Our target is L-2,4-diaminobutyric acid acetyltransferase from an unclassified Halothiobacillus, or possibly one domain of it. The site combines helices, strands and loops, and a 72-residue minibinder lies across it with two helices.

Here is the target: MTKTAYCTPSRQHAVELTQRVQQIKTLDTNSGYLYALMCTHFADYCAIALRENTLIGFVTAYPLPTQPATLFVWQIGVCPKARGKGIARGLLNHIQNRPWFAHIREVQCTIDPLNPASRALFSRWAQDLSGTLTEQPFFTALELGAHHPPEPLISIALPEQPPTQPIEEHPHE

And here is the starting binder: VPLSPIELHKLMLSEFIEGLEEIDREGKSPKEAKEAKRKFYNADRPFFLLDLRYGVISEEEFQKIKDNVFGS

In silico complex, binder last:
């Protein structure tokens, strides 16, 4: 079984990241400027999954500018041939194990209603983090462009010190 | 000294603005430049919207960007 490596992106990954986003039909493709910034200035908040030095999955995220304890997850994607192998969960697990994640009190993302797999993934992550998941209106269709569906905001409120392990293996002592 | 989250977002915003300005310097016709700016802006529209929501950019500054992209 070929091993998947999870790591911080660097400048050299920006072009390949852009190409992988373009291959995933459920994701909007942003500018190359965005992916370059995600692989440089924002890289510490992002993760990529590599298999034999090929980028097969990614998560892009950043702290909100005026709420630095809130991590906004921008996009998460896995190449079609690599799906169903726990790579998206591996990417999120890699993020939650970053030293700076100890200071995060809330995780947010917007959900494209045409992508139910993303909703399931974030619901599962909320369970893993022992967080409380809520949903509210956020981006309207008009704000995103006339033919883009509205995207609600998913928020996962974390406990004061989020657990790094499953909730108690034995409930006493 | 590493950049704070707001400094990082301001850097991202300045890079996006520079990208719009680069389109104006490419020697395109006015129609071609406007189309290219609209494509560029629309590709990153949610980031501009977040910057507005969180005070990285003022309503006045955001309107100047939209005027550049969508104005005549």

Every structure and effect here comes from computation, and none has been confirmed by experiment. Each trial mutates the binder and is compared with the best design so far.

We begin with lysine in place of Pro46, which sits in the binder's second helix against the target's Trp74, Phe139 and Leu144. On this prediction, the mutation would make binding much stronger. Lysine keeps those contacts and adds a hydrogen bond to the target's Thr110 and a salt bridge to its Glu151. Probably the long carbon chain suits the hydrophobic wall while the charged tip reaches polar partners. We carry it forward.

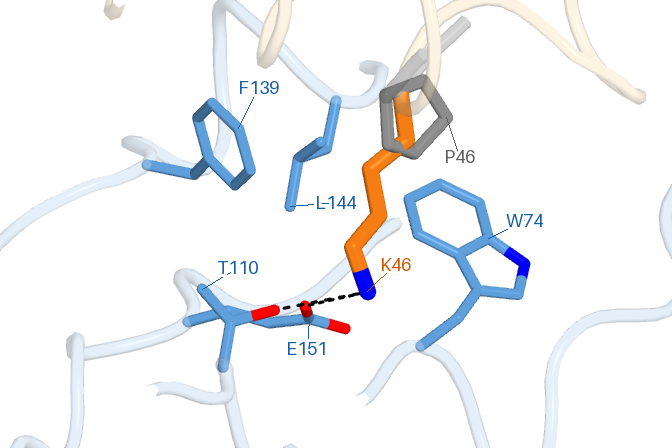
Lysine in place of Pro46 near the target's Trp74, Thr110 and Glu151, with the old side chain gray, the new one orange and the target blue. Each close-up shows one of several predicted models, with close polar atoms joined by dashes; a bond that most other predictions lack is treated as absent in the text.

Next come asparagine in place of Ala43 and leucine in place of Asp44, second-helix residues that hydrogen-bond to the target's Asn30 and Ser31, respectively. Once these are introduced, the predicted interaction weakens sharply. Asparagine shifts to the target's Asp28, and leucine only grazes its Leu34. The lost hydrogen bonds are a likely cause, though we can't apportion the blame.

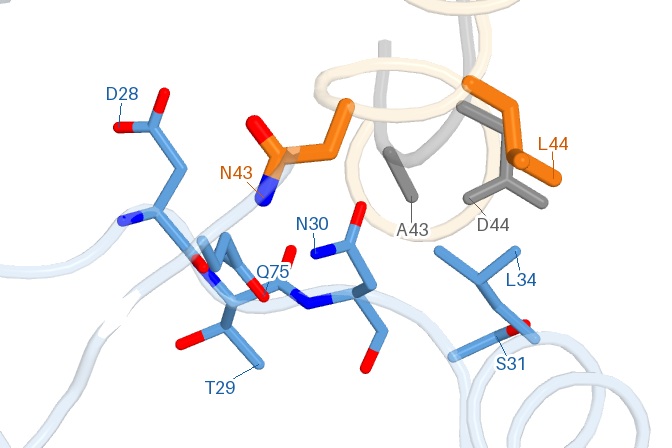
Asparagine in place of Ala43 and leucine in place of Asp44, near the target's Asp28, Asn30, Ser31 and Leu34.

Now take leucine in place of Glu15, which touches the target's Tyr33 from the first helix, and alanine in place of Leu50, which meets its Phe72, Phe138 and Phe139 from the second. Introducing these is expected to lower binding greatly. The new leucine reaches the target's Tyr33 and Leu37, but alanine hardly reaches anything, probably leaving the aromatic pocket empty.

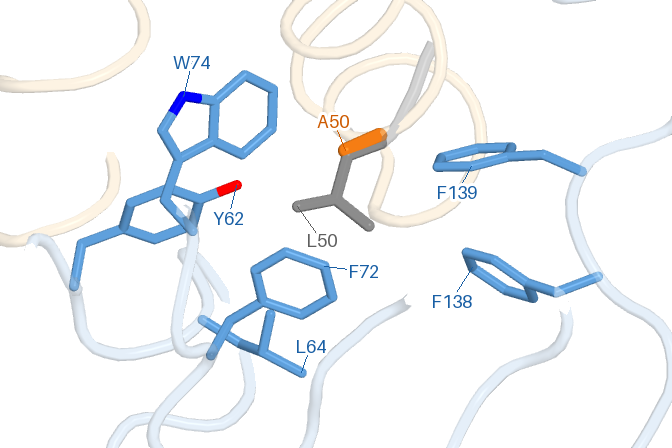
Alanine in place of Leu50, with the target's Phe72, Phe138 and Phe139.

The next trial puts methionine in place of Lys46, partner of the target's Thr110 and Glu151, and arginine in place of Val56, a loop residue resting on its Pro65. On this prediction, binding would be much weaker. Methionine keeps the target's Trp74 and Phe139 but loses Leu144 and the polar bonds, while arginine just brushes Pro65. Either change could be costly.

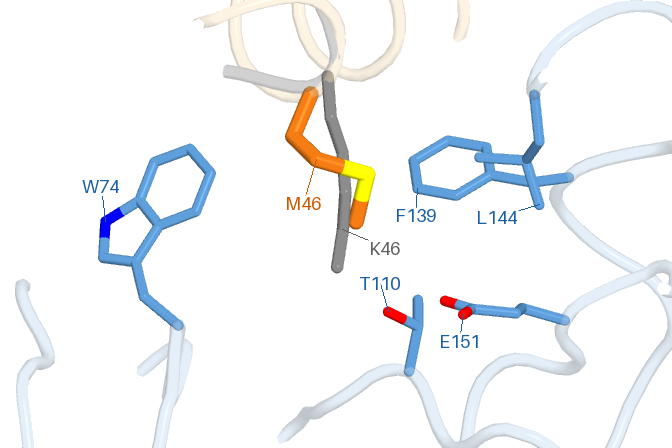
Methionine in place of Lys46, with the target's Trp74, Thr110 and Glu151.

Consider phenylalanine in place of Leu8, beside the target's His41 and Phe42, with arginine in place of Phe47, which lies against its Leu34, Tyr62 and Trp74. Once they are introduced, the modelled interaction weakens greatly. Phenylalanine adds the target's Leu37, whereas arginine retains only Trp74. Trading a ring for a charge in hydrophobic surroundings seems the likelier problem.

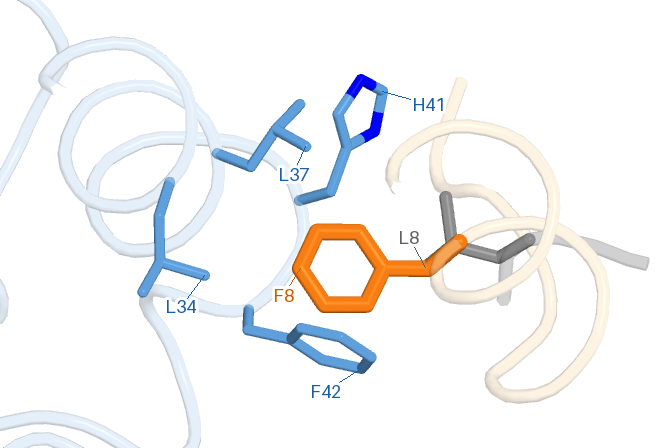
Phenylalanine in place of Leu8, with the target's Leu37, His41 and Phe42.

In the first helix, we try phenylalanine in place of Ile6, which touches the target's Pro65, and leucine in place of Phe16, which currently has no steady partner. Introducing them is predicted to leave binding about the same. The new phenylalanine meets the target's Pro65 and Thr66, with a backbone hydrogen bond to Pro65, and leucine finds its Leu34 and Leu37. Small losses elsewhere may offset these gains. Neither mutation is kept from this trial.

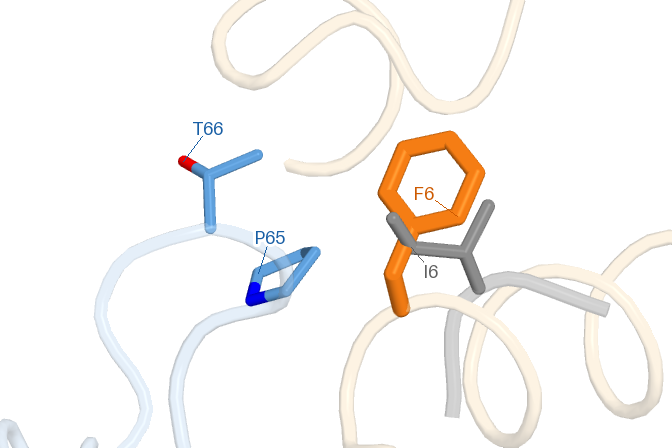
Phenylalanine in place of Ile6, beside the target's Pro65 and Thr66.

Then we have isoleucine in place of Leu49, against the target's Phe139 and Glu143, and lysine in place of Leu50, in the aromatic pocket. On this prediction, the pair would make binding weaker. Isoleucine keeps the same partners. Lysine hydrogen-bonds to the target's Tyr62 but leaves its Phe138 and Phe139, suggesting that a charge fits this pocket poorly.

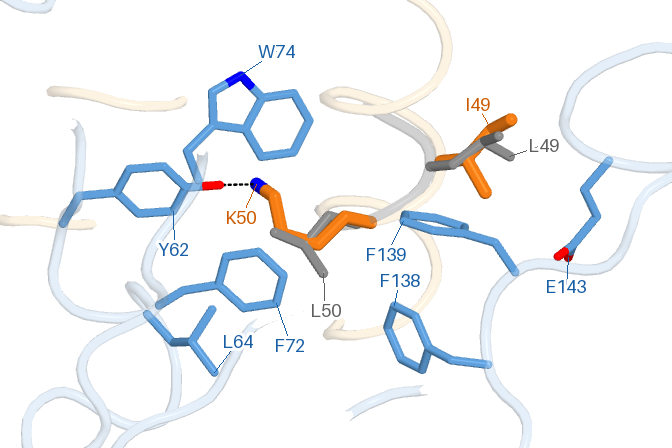
Lysine in place of Leu50 and isoleucine in place of Leu49, near the target's Tyr62, Phe138 and Phe139.

Here is a single mutation, lysine in place of Asp44, which hydrogen-bonds to both the backbone and side chain of the target's Ser31. Once it is introduced, the predicted interaction weakens drastically. The binder can no longer be placed reliably, so we have no new contacts to read. Presumably a long, positive side chain cannot replace a short hydrogen-bond acceptor.

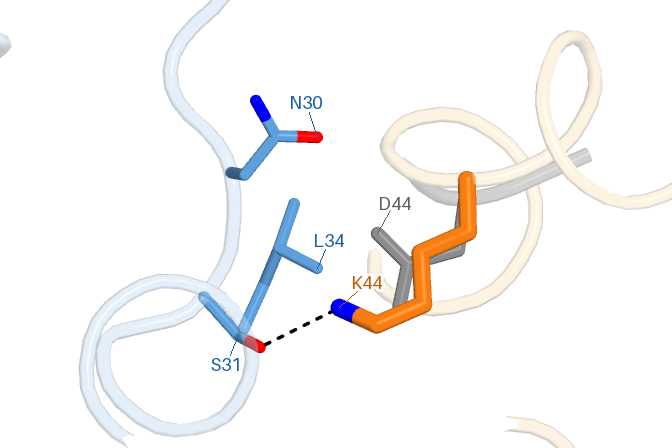
Lysine in place of Asp44, with the target's Asn30, Ser31 and Leu34.

Next are glutamine in place of Lys46 and asparagine in place of Phe47, neighbors that both lean on the target's Trp74. Introducing them is expected to lower binding severely. Again, the binder's position becomes uncertain. Giving up the salt bridge to the target's Glu151 along with a large hydrophobic ring may remove too much support.

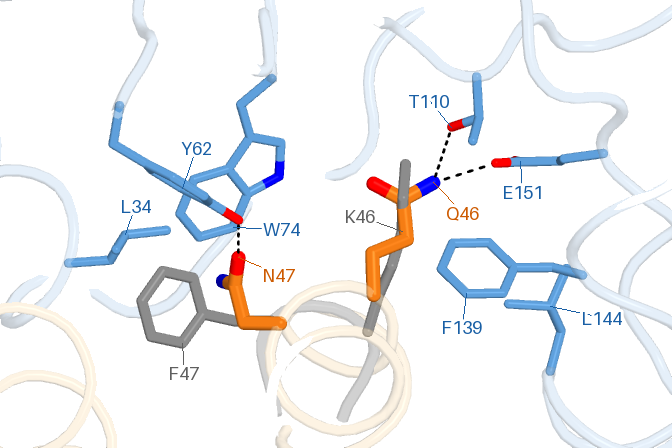
Glutamine in place of Lys46 and asparagine in place of Phe47, with the target's Leu34, Trp74 and Glu151.

Now we try methionine in place of Ile6, on the target's Pro65, and tyrosine in place of Leu50, among its phenylalanines. On this prediction, binding would be far weaker. Methionine stays on Pro65, and tyrosine keeps the pocket contacts while adding the target's Trp74 and a hydrogen bond to its Thr110. The contacts don't explain this result, though the rigid ring may crowd the pocket.

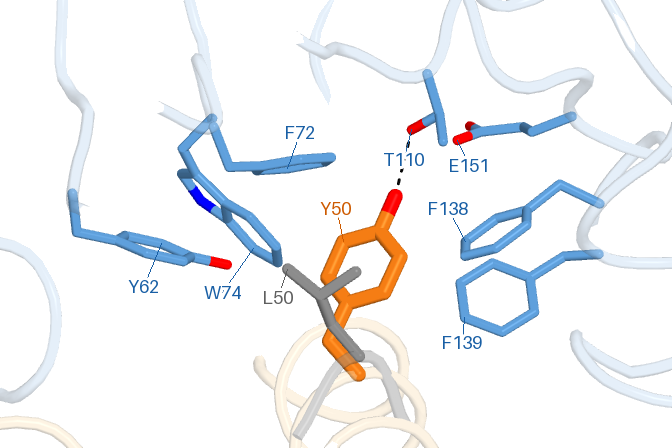
Tyrosine in place of Leu50, with the target's Phe72, Trp74, Thr110 and Phe139.

Take lysine in place of Gly19, a first-helix residue without steady contact, and methionine in place of Leu50, in that same pocket. Once they are introduced, the modelled interaction strengthens. Lysine reaches the target's Tyr33, and methionine keeps its Phe72, Phe138 and Phe139. The added contact, a steadier helix or methionine's flexible fit could each help. The binder's Lys46 loses its bond to the target's Thr110, so that bond appears dispensable. Both mutations go forward.

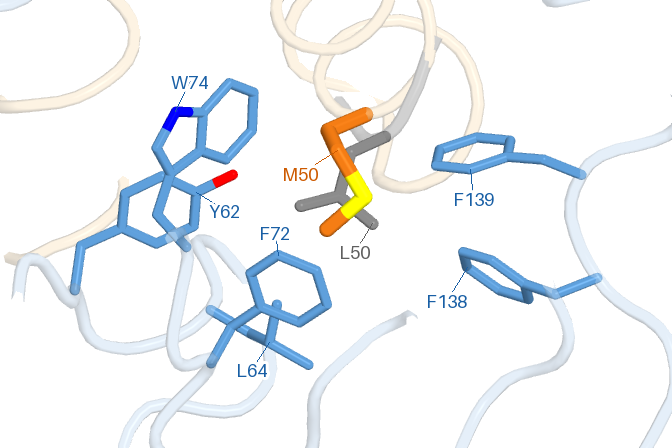
Methionine in place of Leu50, with the target's Phe72, Phe138 and Phe139.

We return to phenylalanine in place of Ile6, whose backbone now hydrogen-bonds to the target's Pro65, together with glutamine in place of Asp24, a first-helix residue with no steady partner. Introducing these is predicted to raise binding. Phenylalanine keeps the bond and extends to the target's Thr66, while glutamine stays clear of the interface. Broader coverage of the loop may help, but this phenylalanine brought no net gain in its earlier pairing, so credit is uncertain. We keep both.

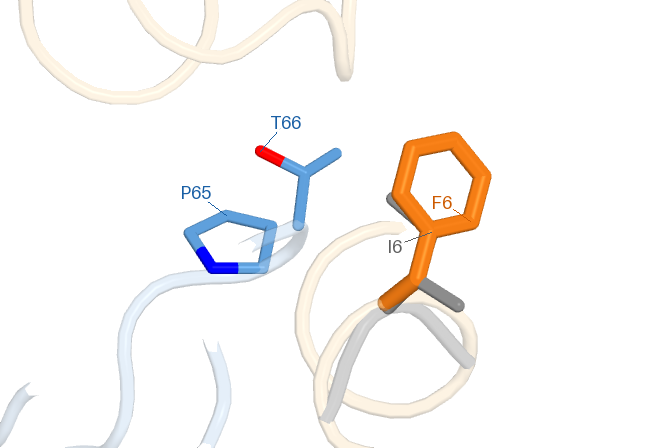
Phenylalanine in place of Ile6, with the target's Pro65 and Thr66.

Next is alanine in place of Glu15, which now touches the target's Tyr33 and Leu37 and hydrogen-bonds to its His41. With it comes phenylalanine in place of Tyr54, a second-helix residue against the target's Leu64 and Pro65. On this prediction, binding would be weaker. Alanine loses His41, while phenylalanine keeps its neighbors and gains a backbone bond to the target's Thr66. The lost histidine contact is a plausible cause, though the missing tyrosine hydroxyl may also matter.

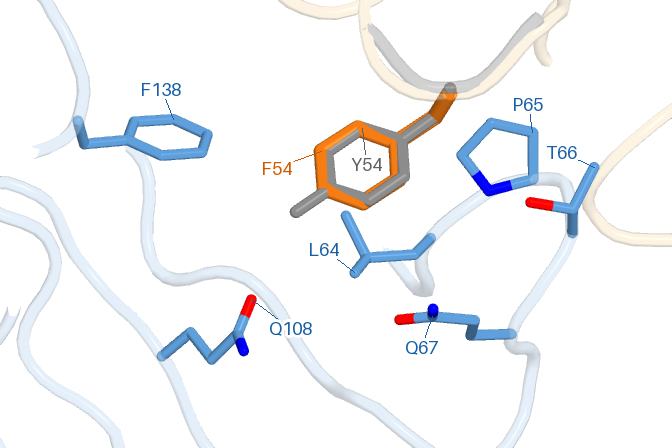
Phenylalanine in place of Tyr54, near the target's Leu64, Pro65 and Thr66.

Consider isoleucine in place of Leu49, on the target's Phe139 and Glu143, and arginine in place of Met50, in the aromatic pocket. Once these are introduced, the predicted interaction weakens greatly. Isoleucine loses Glu143, and arginine abandons the phenylalanines to hydrogen-bond with the target's Tyr62. As with lysine, the pocket seems to reject charge, although the isoleucine is present in both trials and could share the blame.

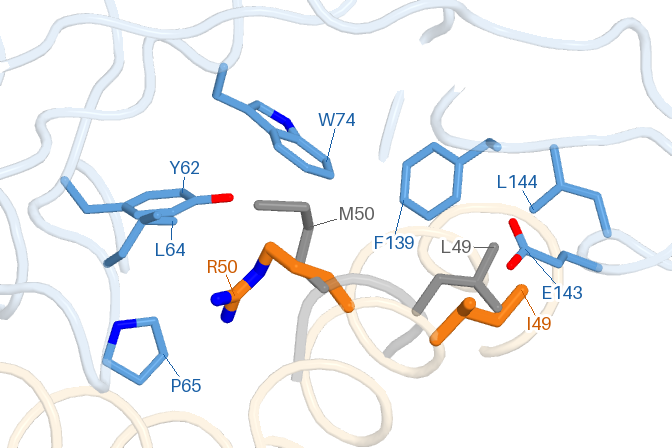
Arginine in place of Met50 and isoleucine in place of Leu49, near the target's Tyr62, Phe139 and Glu143.

Then comes phenylalanine in place of Met12, which nestles among the target's Leu34, Leu37, Met38 and Phe42. It is paired with methionine in place of Arg53, which hydrogen-bonds to the backbone of the target's Phe138 and forms a salt bridge with its Glu143. Introducing them is expected to lower binding substantially. The ring shifts toward the target's Tyr33, leaving Met38 and Phe42, and methionine touches its Phe138 and Phe139 without polar bonds. Both changes plausibly hurt.

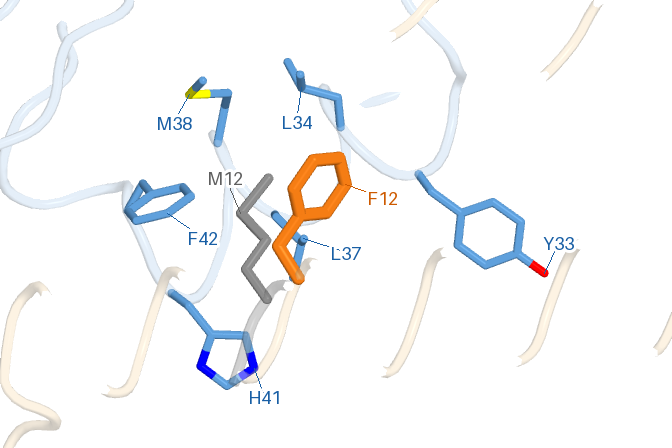
Phenylalanine in place of Met12, with the target's Tyr33, Leu37, Met38 and Phe42.

Now take phenylalanine in place of both Leu11, on the target's His41, and Ala43, beside its Asn30 and Ser31. On this prediction, binding would be much weaker. Both rings keep the old contacts, which therefore explain little. The binder's Met12 does lose the target's Leu34 and Met38, hinting that extra bulk displaces the first helix.

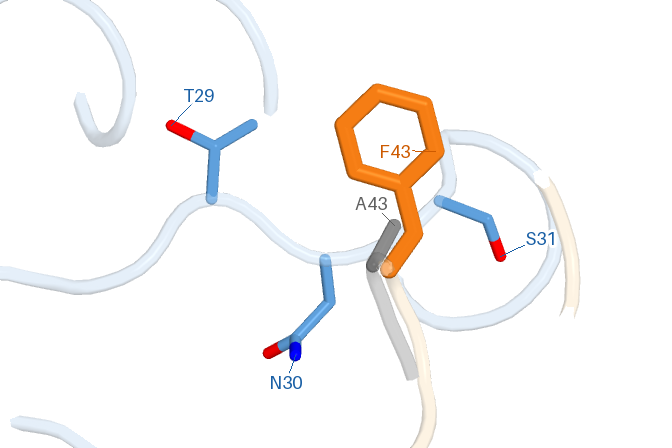
Phenylalanine in place of Ala43, beside the target's Thr29, Asn30 and Ser31.

The best design overall carries Phe6, Lys19, Gln24, Lys46 and Met50. It has a confidently modelled interface and is predicted to bind much more strongly than the starting binder.

Here is its sequence: VPLSPFELHKLMLSEFIEKLEEIQREGKSPKEAKEAKRKFYNADRKFFLMDLRYGVISEEEFQKIKDNVFGS

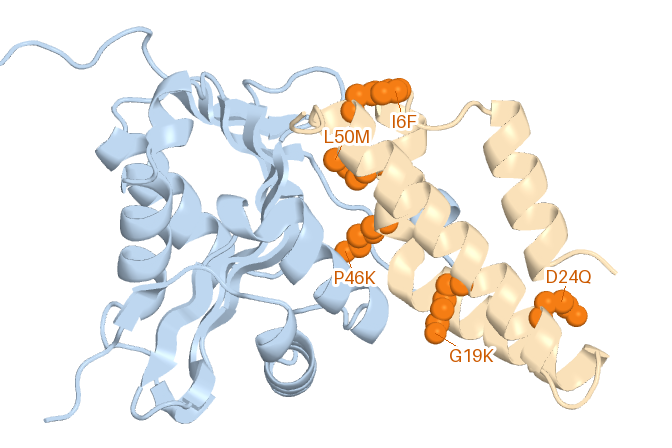
The whole final complex, with the target pale blue, the binder pale orange and the side chains that differ from the start as orange spheres.

So what does this target want? The predictions speak most clearly for two binder positions tested alone: lysine at 46, running past the target's Trp74 to Glu151, and aspartate at 44, hydrogen-bonded to its Ser31.

From paired mutations, they more tentatively favor phenylalanine at binder position 47, methionine or leucine at 50 in the aromatic pocket, and arginine at 53 facing the target's Glu143. In the first helix they favor methionine at 12 on the hydrophobic patch and glutamate at 15 near the target's His41, with phenylalanine at 6 and lysine at 19 as possible extras.

They argue against charged, tiny or bulky side chains at binder position 50, polar ones at 47, larger ones at 43, and giving up the charges at 44, 46 or 53. Here, extra contacts alone are a poor guide to predicted binding.